The target was the Costars family protein ABRACL from Xenopus laevis.

Target sequence: MNVDHEVNLLVGEIRRLGSKGNDGKFSVKFGVLFSDDKCANLFEALVGTLKAAKKRKIITYQGELLLQGVHDNVDIVLLQD

Starting antibody Fv, with heavy (HC) and light (LC) chains each numbered sequentially: VH: QVQLQESGPGLVKPSETLSLTCTVSGFSVGSNVWHWVRQAPGKGLEWLGVIGKGGITHYNTPFTSRLTISVDTSKNQFSLKLSSVTAADTAVYYCARYENFYFDHWGQGTLVTVSS VL: EIVLTQSPDFQSVTPKEKVTITCRASQSVENLVHWYQQKPDQSPKLLIKHASELASGIPSRFSGSGSGTDFTLTINSLEAEDAATYYCQQSYSLPLTFGQGTKLEIK

Predicted complex (target, then binder):
């Protein structure tokens, strides 16, 4: 899977599963992305796609590696309109 | 209000298993993320491992073969077992709640001495 | 594993003075450094979270700053009750690690 393609898919899934906050940006909890059936089929390695998108400044979240059960409540924030 | 209390034997013989329990009040043990941290006498703090929602665990590398962390939802407790102990495992053991990247609640700690 | 190095290891201080403790990470940890106070025979108590956010119930004489690799805990007017050991802790990646500690004593 092309990383650019997965990052574009990720933006759509954040908008689908997330909500707009008071700052006008979409966000979604990591646990919501990780447990979603559609996301499981779209992404071979969701955490890797998240790291790539963060490096490209398309999204932001705290920490290096998000772990299921531990970081489920971490916000994934979309930085693009 | 969240309160954490460690309990278990204060003395363990070498090669045996150290077993501790953290009793949680004020919150459901199954809905939170819990850690064990220890402190050898006169030394600093050492992270041992975490148990998260769904019972998923992660252990610090030196302990992966000896450490088990588990949850008992019926008693609202989580536990630590450390097998094959030596004198180097003598420490005060703390249970702690992990909230958004930091430890916001700690138990009072329990000293475990490993000695013949 | 990310090493946190605190400075100084030990400091004897006079009440009312300003105290500065530093924590340096071996690689960037964003703002995911937290500070704890530990008095003799007590468990650690959270002082500062996310580098600069004061924890609930903590006096305003405590403050924190920094991002990336360099972090500072400041006590602006030391009280006698602040005699303790102070630890920084990173949560950027597992394993979670602590600084070696800074012990403050009252002169």
């Amino acid at each position: 899977m092309n990383v650019d393609h997965e990052v574009n898919l990720l933006v759509g899934e954040i908008r689908r599963l997330g909500s707009k906050g008071n700052d006008g940006k979409f966000s979604v909890k990591f646990g919501v992305l990780f447990s979603d059936d559609k996301c499981a089929n779209l992404f071979e390695a969701l955490v890797g796609t998240l790291k790539a998108a963060k490096k490209r400044k398309i999204i932001t979240y705290q920490g290096e590696l998000l772990l299921q059960g531990v970081h489920d409540n971490v916000d994934i924030v979309l930085l693009q309109d | 209000q969240v309160q954490l209390q460690e309990s278990g034997p204060g003395l363990v013989k070498p090669s045996e298993t150290l077993s501790l329990t953290c009793t949680v009040s004020g919150f459901s043990v199954g809905s939170n993320v819990w850690h064990w941290v220890r402190q050898a006498p006169g030394k600093g703090l050492e992270w041992l491992g975490v148990i998260g929602k769904g019972g998923i665990t992660h252990y610090n590398t030196p302990f992966t073969s000896r450490l088990t962390i588990s949850v008992d939802t019926s008693k609202n407790q989580f536990s630590l077992k450390l097998s094959s102990v030596t004198a180097a495992d003598t420490a005060v053991y703390y249970c702690a709640r992990y909230e958004n990247f930091y430890f916001d609640h700690w138990g009072q700690g329990t000293l475990v001495t490993v000695s013949s | 594993e990310i090493v946190l190095t605190q400075s100084p290891d030990f400091q004897s201080v006079t009440p009312k003075e300003k105290v500065t403790i530093t924590c340096r990470a071996s690689q960037s940890v964003e703002n995911l450094v937290h500070w704890y106070q530990q008095k003799p025979d007590q468990s650690p108590k959270l002082l500062i979270k996310h580098a600069s956010e004061l924890a609930s119930g903590i006096p305003s004489r405590f403050s924190g700053s920094g991002s990336g690799t360099d972090f500072t805990l400041t006590i602006n007017s030391l009280e006698a009750e602040d005699a303790a050991t102070y630890y920084c802790q990173q949560s950027y990646s597992l394993p979670l690690t602590f600084g070696q500690g800074t012990k403050l004593e009252i002169k």

All structures and binding effects described here were computed rather than measured, and they may be mistaken.

The first step made LC H50L, at a histidine that only grazed target Q62. The variant was predicted to bind about as well as before, and the starting antibody remained the working design. Leucine also just brushed Q62, suggesting that neither side chain contributed much directly.

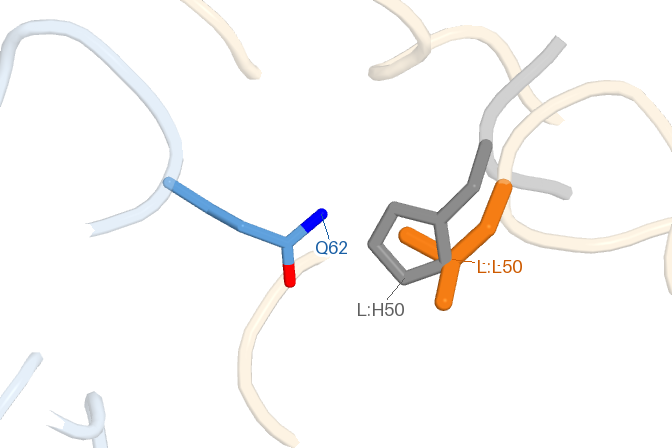
LC H50L beside target Q62, with the old side chain gray, the new one orange and target residues blue. Each close-up shows one of several predicted models, with close polar atoms joined by dashes; the text goes by what most predictions agree on, which may be fewer bonds.

HC K53Y replaced a lysine that lay against target G69 and shared a backbone hydrogen bond with it. When it was introduced, predicted binding held steady, and lysine stayed. Tyrosine kept both contacts, reached target D72 and hydrogen-bonded to N73. Nearby, target V70 exchanged HC V33 for HC Y98 as a partner, but the additions brought no evident net benefit.

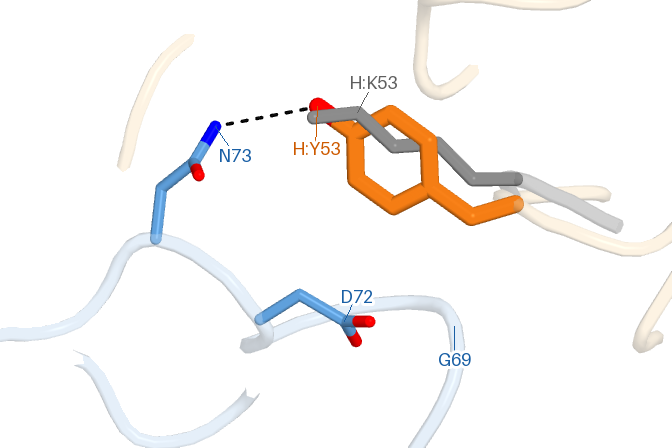
HC K53Y with target G69, D72 and N73.

The next step combined HC I56N with LC L32Q+Y92H+L94F, at residues touching, respectively, target Q68, Q62, the G63 and E64 pair, and L67. Applied together, these disfavored modelled binding and were dropped. Asparagine hydrogen-bonded to Q68 and phenylalanine reached target H71, but LC E30 and LC N31 lost their hydrogen bonds to G63 and Q62. Those losses may have outweighed the gains.

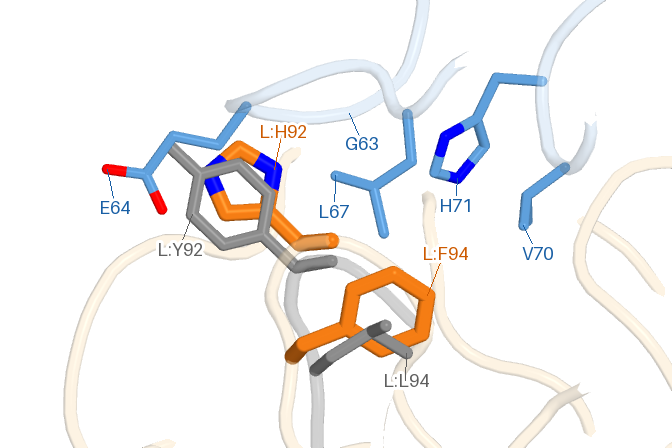
LC Y92H+L94F with target G63, E64, L67, V70 and H71.

HC H58Y enlarged a CDR-H2 ring that rested on target L67. With this substitution the complex was expected to be more stable, and it entered the working design. Tyrosine covered both L67 and V70 of the target and hydrogen-bonded to the Q68 backbone, while HC Y98 also settled against V70. Fuller burial of these hydrophobic target residues probably helped.

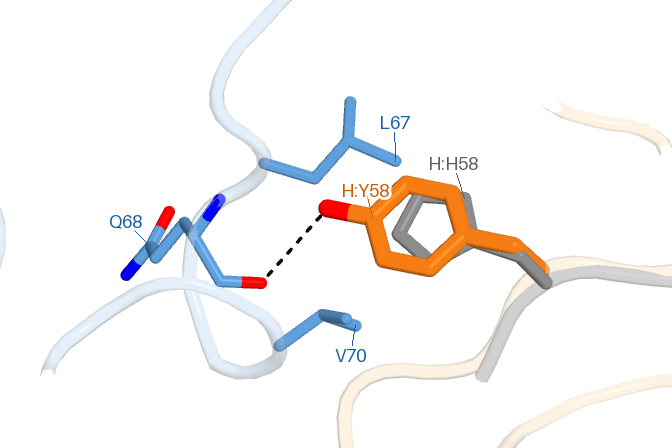
HC H58Y with target L67, Q68 and V70.

LC H50T returned to the histidine at the fringe of target Q62. The computed verdict was detrimental, so histidine stayed. Threonine still skimmed Q62, but the hydrogen bonds from LC N31 to Q62 and LC Y92 to target E64 disappeared. Since leucine had been tolerated, the shorter, branched threonine may have supported neighboring loops less well.

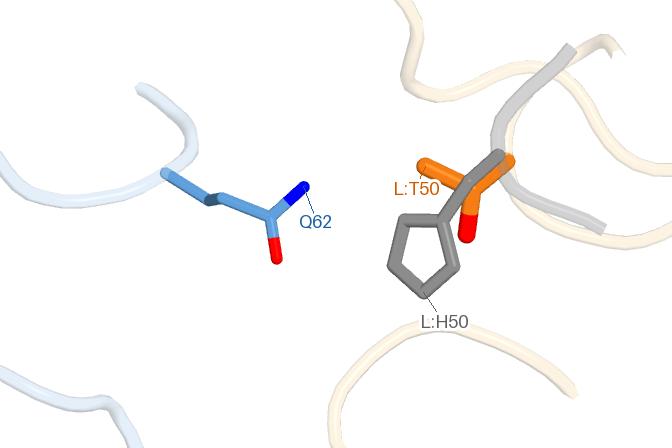
LC H50T beside target Q62.

HC Y58F + LC S93K removed the hydroxyl near the target Q68 backbone and replaced a serine touching target E64. Predicted binding was about the same, and neither was adopted. Phenylalanine lost the hydrogen bond but still covered target L67 and V70, while lysine formed a salt bridge with E64. Either the ring mattered more than its hydroxyl, or the two changes offset each other.

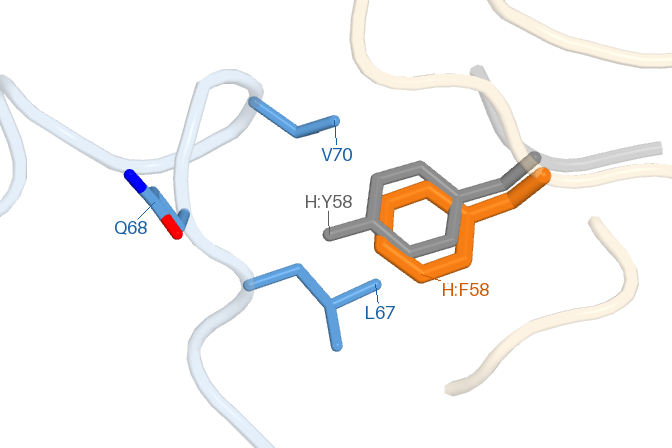
HC Y58F with target L67, Q68 and V70.

HC F101T + LC N31Q altered a CDR-H3 ring lying across target Q62, H71 and V74, and an asparagine hydrogen-bonded to Q62. The pair strongly disfavored modelled binding and was discarded. Neither new residue held a lasting target contact. Threonine was probably too small to replace the ring and glutamine poorly placed for the bond, though their effects could not be separated.

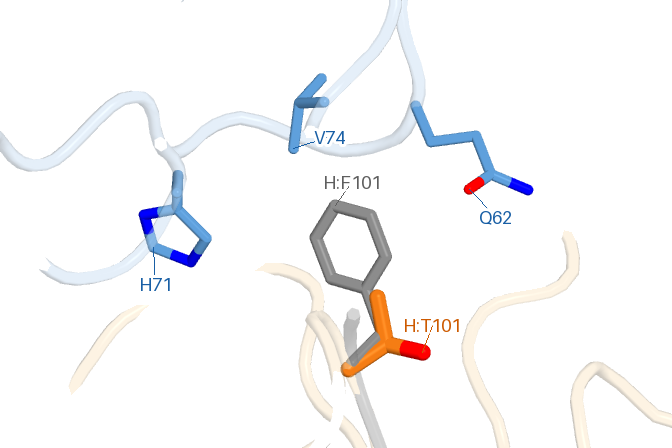
HC F101T with target Q62, H71 and V74.

HC V33T, at a valine on target V70, came with LC E30V+N31L+Y92N. The glutamate had bonded to target K54 and G63, the asparagine to Q62, and the tyrosine had lain along G63 and E64. The complex was expected to be far less stable, and the set was rejected. Although threonine bonded to the target G69 backbone, the K54 salt bridge and the hydrogen bonds to Q62, G63 and E64 vanished. Losing this polar network was the likely cost.

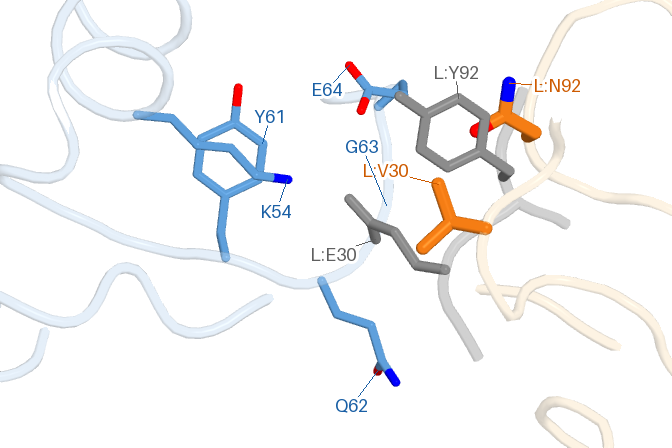
LC E30V+Y92N with target K54 and Y61 through E64.

HC I56Y+Y58G and LC E30T+S93I changed residues touching target L67, Q68 and V70 on one side and K54, G63 and E64 on the other. The prediction was severely detrimental, and the working design stood. No reliable binding arrangement emerged, so contacts could not explain the result, although removing both a ring and a charge plausibly contributed.

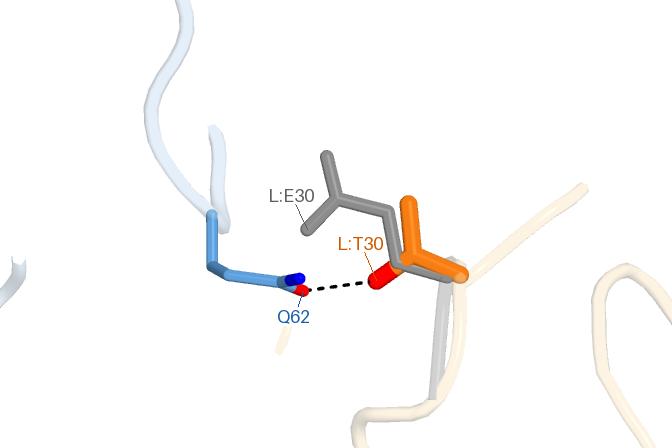
LC E30T near target Q62, with the old binder laid onto the new pose.

HC Y58K+F101Y and LC N31K+L94G replaced the rings on target V70 and H71, along with partners of Q62 and L67. When they were introduced, predicted binding fell sharply, and none was kept. HC K58 retained only L67, HC Y101 bonded to the Q62 backbone but left H71, LC K31 had no stable partner, and LC G94 lost L67. Reduced packing probably shared the blame with the lost hydrogen bonds.

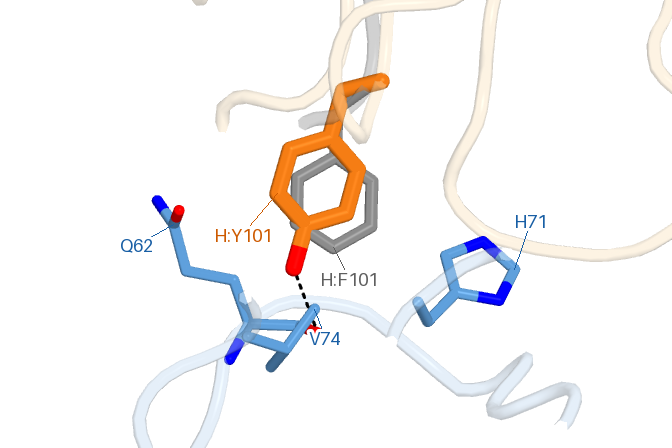
HC F101Y with target Q62, H71 and V74.

LC Y92R exchanged the CDR-L3 tyrosine that lay on target G63 and E64 and paired with the E64 backbone. Applied to the working design, it disfavored computed binding and was set aside. Arginine preserved those contacts and added a salt bridge to E64, so the contacts did not explain the decline. An exposed charge pair may have been worth less than a flat ring against the target backbone.

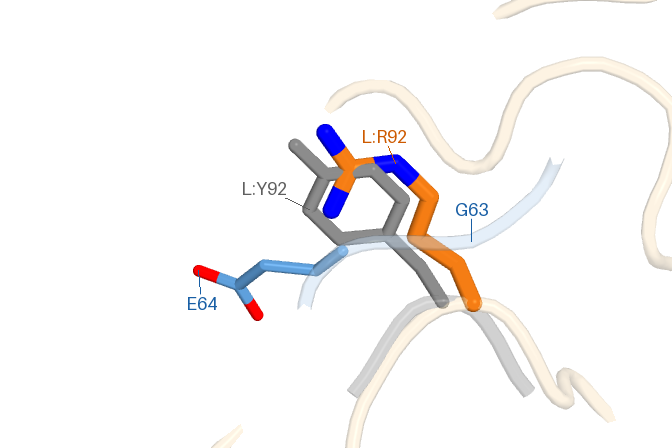
LC Y92R with target G63 and E64.

HC V33T, now alone, put a hydroxyl in place of a methyl beside target V70. The resulting complex was expected to be less stable, and valine stayed. Threonine still touched V70, but HC Y98 no longer did. Because the two side chains are similar in shape, added polarity at a hydrophobic contact was the likely penalty.

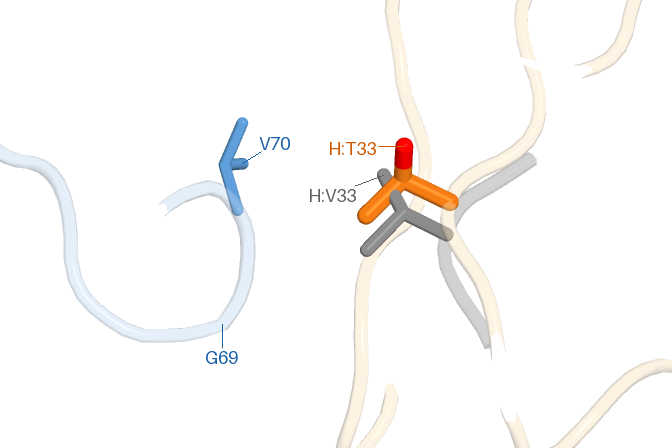
HC V33T with target G69 and V70.

HC K53Y + LC L94T changed the lysine bonded to the target G69 backbone and the leucine on target L67. The pair was predicted to be beneficial and was carried forward. Tyrosine again engaged target G69, D72 and N73, while threonine only grazed L67. New hydrogen bonds joined HC Y98 to target H71 and LC S93 to target E64. HC K53Y alone had been neutral in the starting antibody, so the gain may have depended on LC T94 or the earlier HC Y58.

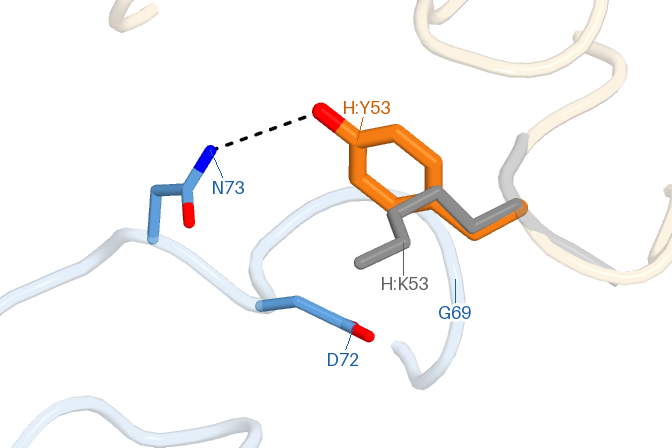
HC K53Y with target G69, D72 and N73.

HC G30S+I56T+N100D came with LC P95Q. The isoleucine had rested on target Q68 and the asparagine had brushed Q62, while the other two lacked persistent contacts. Predicted binding improved slightly, and all four joined the working design. HC T56 eased away from Q68, and LC T94 now met target L65 and L67. A small adjustment of CDR-L3 may have helped, but no single substitution could be credited.

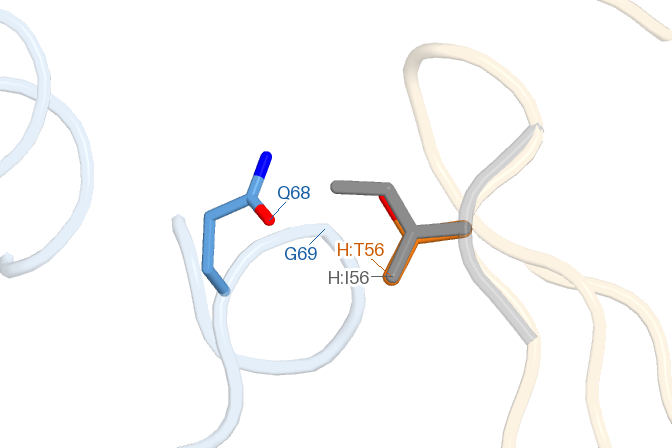
HC I56T with target Q68 and G69.

HC Y58I+Y98E+E99S and LC L96P replaced both tyrosines on target V70, plus two residues without regular target contact. The set strongly disfavored modelled binding and was dropped. HC I58 kept only target L67, HC E98 scarcely reached V70, and HC V33 and HC V50 lost it too. The hydrophobic enclosure of V70 appeared to have come apart.

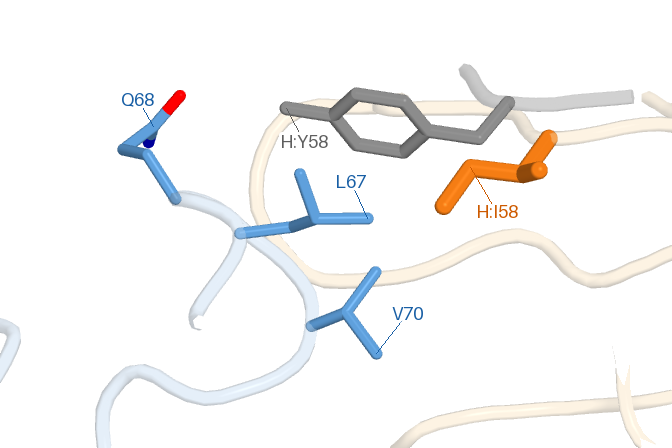
HC Y58I with target L67, Q68 and V70.

HC Y53K+Y58H+D100N and LC Q95P restored four starting residues. Of those replaced, only the tyrosines had substantial contacts, spanning target L67 to V70, D72 and N73. The complex was expected to be less stable, so the reversions were not kept. Lysine lost D72 and N73, histidine bonded to Q68 but missed V70, and LC T94 left target L65 and L67. Diminished packing seemed the likeliest cause.

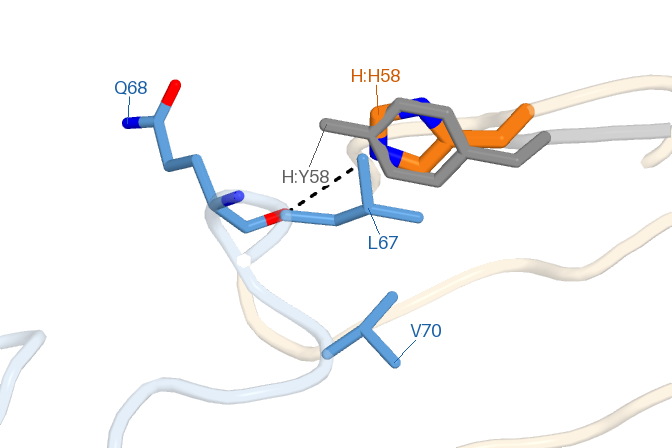
HC Y58H with target L67, Q68 and V70.

HC G52H+Y98T and LC E30L+L32I altered a glycine close to target G69 and partners of target V70, K54 and Q62. The computed verdict was heavily detrimental, and the variant was discarded. The antibody adopted a different pose, with HC H52 on target T60 and Q62, HC T98 out of contact and the K54 salt bridge gone. Crowding at the former glycine or the loss of anchors could have driven the shift.

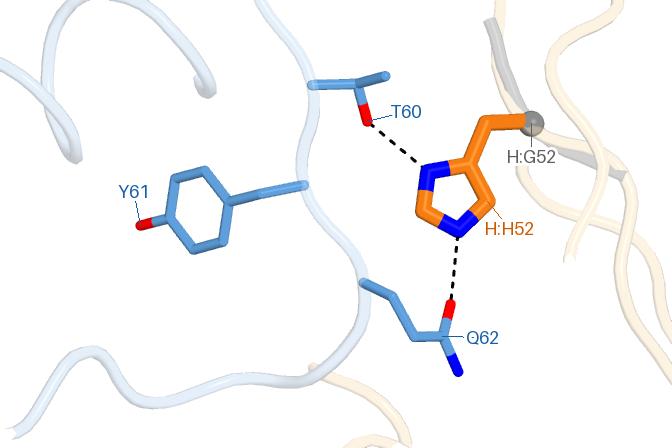
HC G52H with target T60, Y61 and Q62, the old binder laid onto the new pose.

HC Y98N by itself removed a CDR-H3 ring from target V70. When it was introduced, predicted binding declined steeply, and tyrosine stayed. Asparagine made no lasting contact, and HC F101 moved onto V70, giving up target Q62 and V74. The tyrosine apparently both covered V70 and kept the neighboring ring in place.

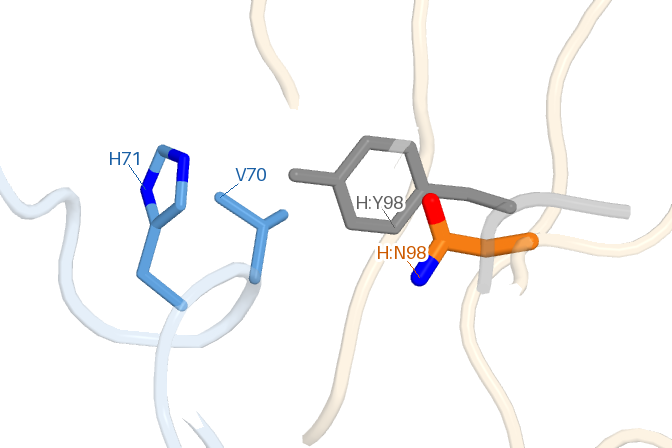
HC Y98N with target V70 and H71.

HC Y53K + LC E30L replaced the tyrosine reaching target D72 and N73 and the glutamate bonded to target K54 and G63. Together they greatly disfavored modelled binding and were rejected. Lysine kept only its backbone bond to target G69, and leucine found no steady partner. The milder decline when HC Y53K accompanied other reversions pointed toward the glutamate as the larger loss, without isolating it.

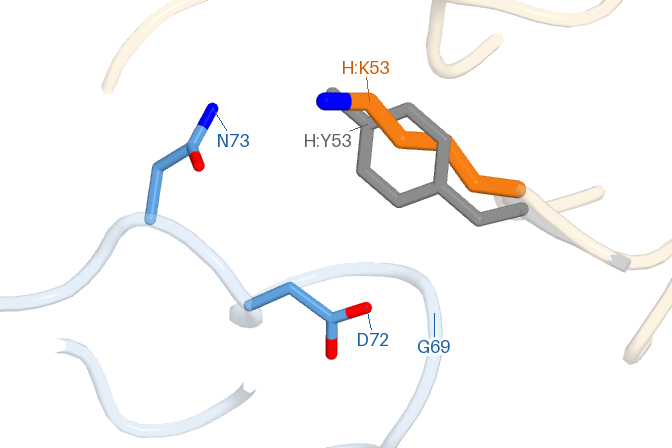
HC Y53K with target G69, D72 and N73.

The best design therefore carried HC G30S+K53Y+I56T+H58Y+N100D and LC L94T+P95Q. It was predicted to bind far better than the starting antibody, with a confidently modelled interface.

Final sequence: VH: QVQLQESGPGLVKPSETLSLTCTVSGFSVSSNVWHWVRQAPGKGLEWLGVIGYGGTTYYNTPFTSRLTISVDTSKNQFSLKLSSVTAADTAVYYCARYEDFYFDHWGQGTLVTVSS VL: EIVLTQSPDFQSVTPKEKVTITCRASQSVENLVHWYQQKPDQSPKLLIKHASELASGIPSRFSGSGSGTDFTLTINSLEAEDAATYYCQQSYSTQLTFGQGTKLEIK

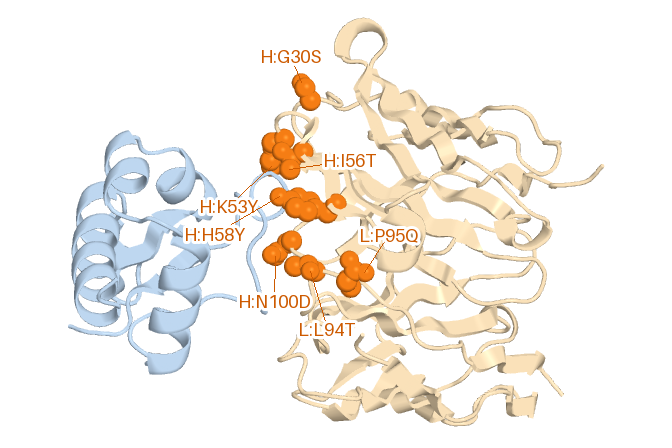
The final complex, with the target pale blue, the binder pale orange and side chains that differ from the start as orange spheres.

Overall, the predictions favored a hydrophobic, largely aromatic enclosure around target V70, built from HC V33, HC V50, HC Y58 and HC Y98, with HC F101 alongside on target Q62, H71 and V74. Single substitutions supported tyrosine at HC 58 and HC 98 and valine at HC 33, whereas HC Y53 and LC T94 were favored only in combination.

Along target Q62 to E64, the predictions preferred tyrosine over arginine at LC 92. Combined substitutions also suggested keeping an acid at LC 30 for target K54 and a short amide at LC 31 for Q62. The changes they disfavored were small or polar replacements around V70, hydrophobic replacements of those light-chain polar anchors, and giving up a well-seated ring for an extra salt bridge.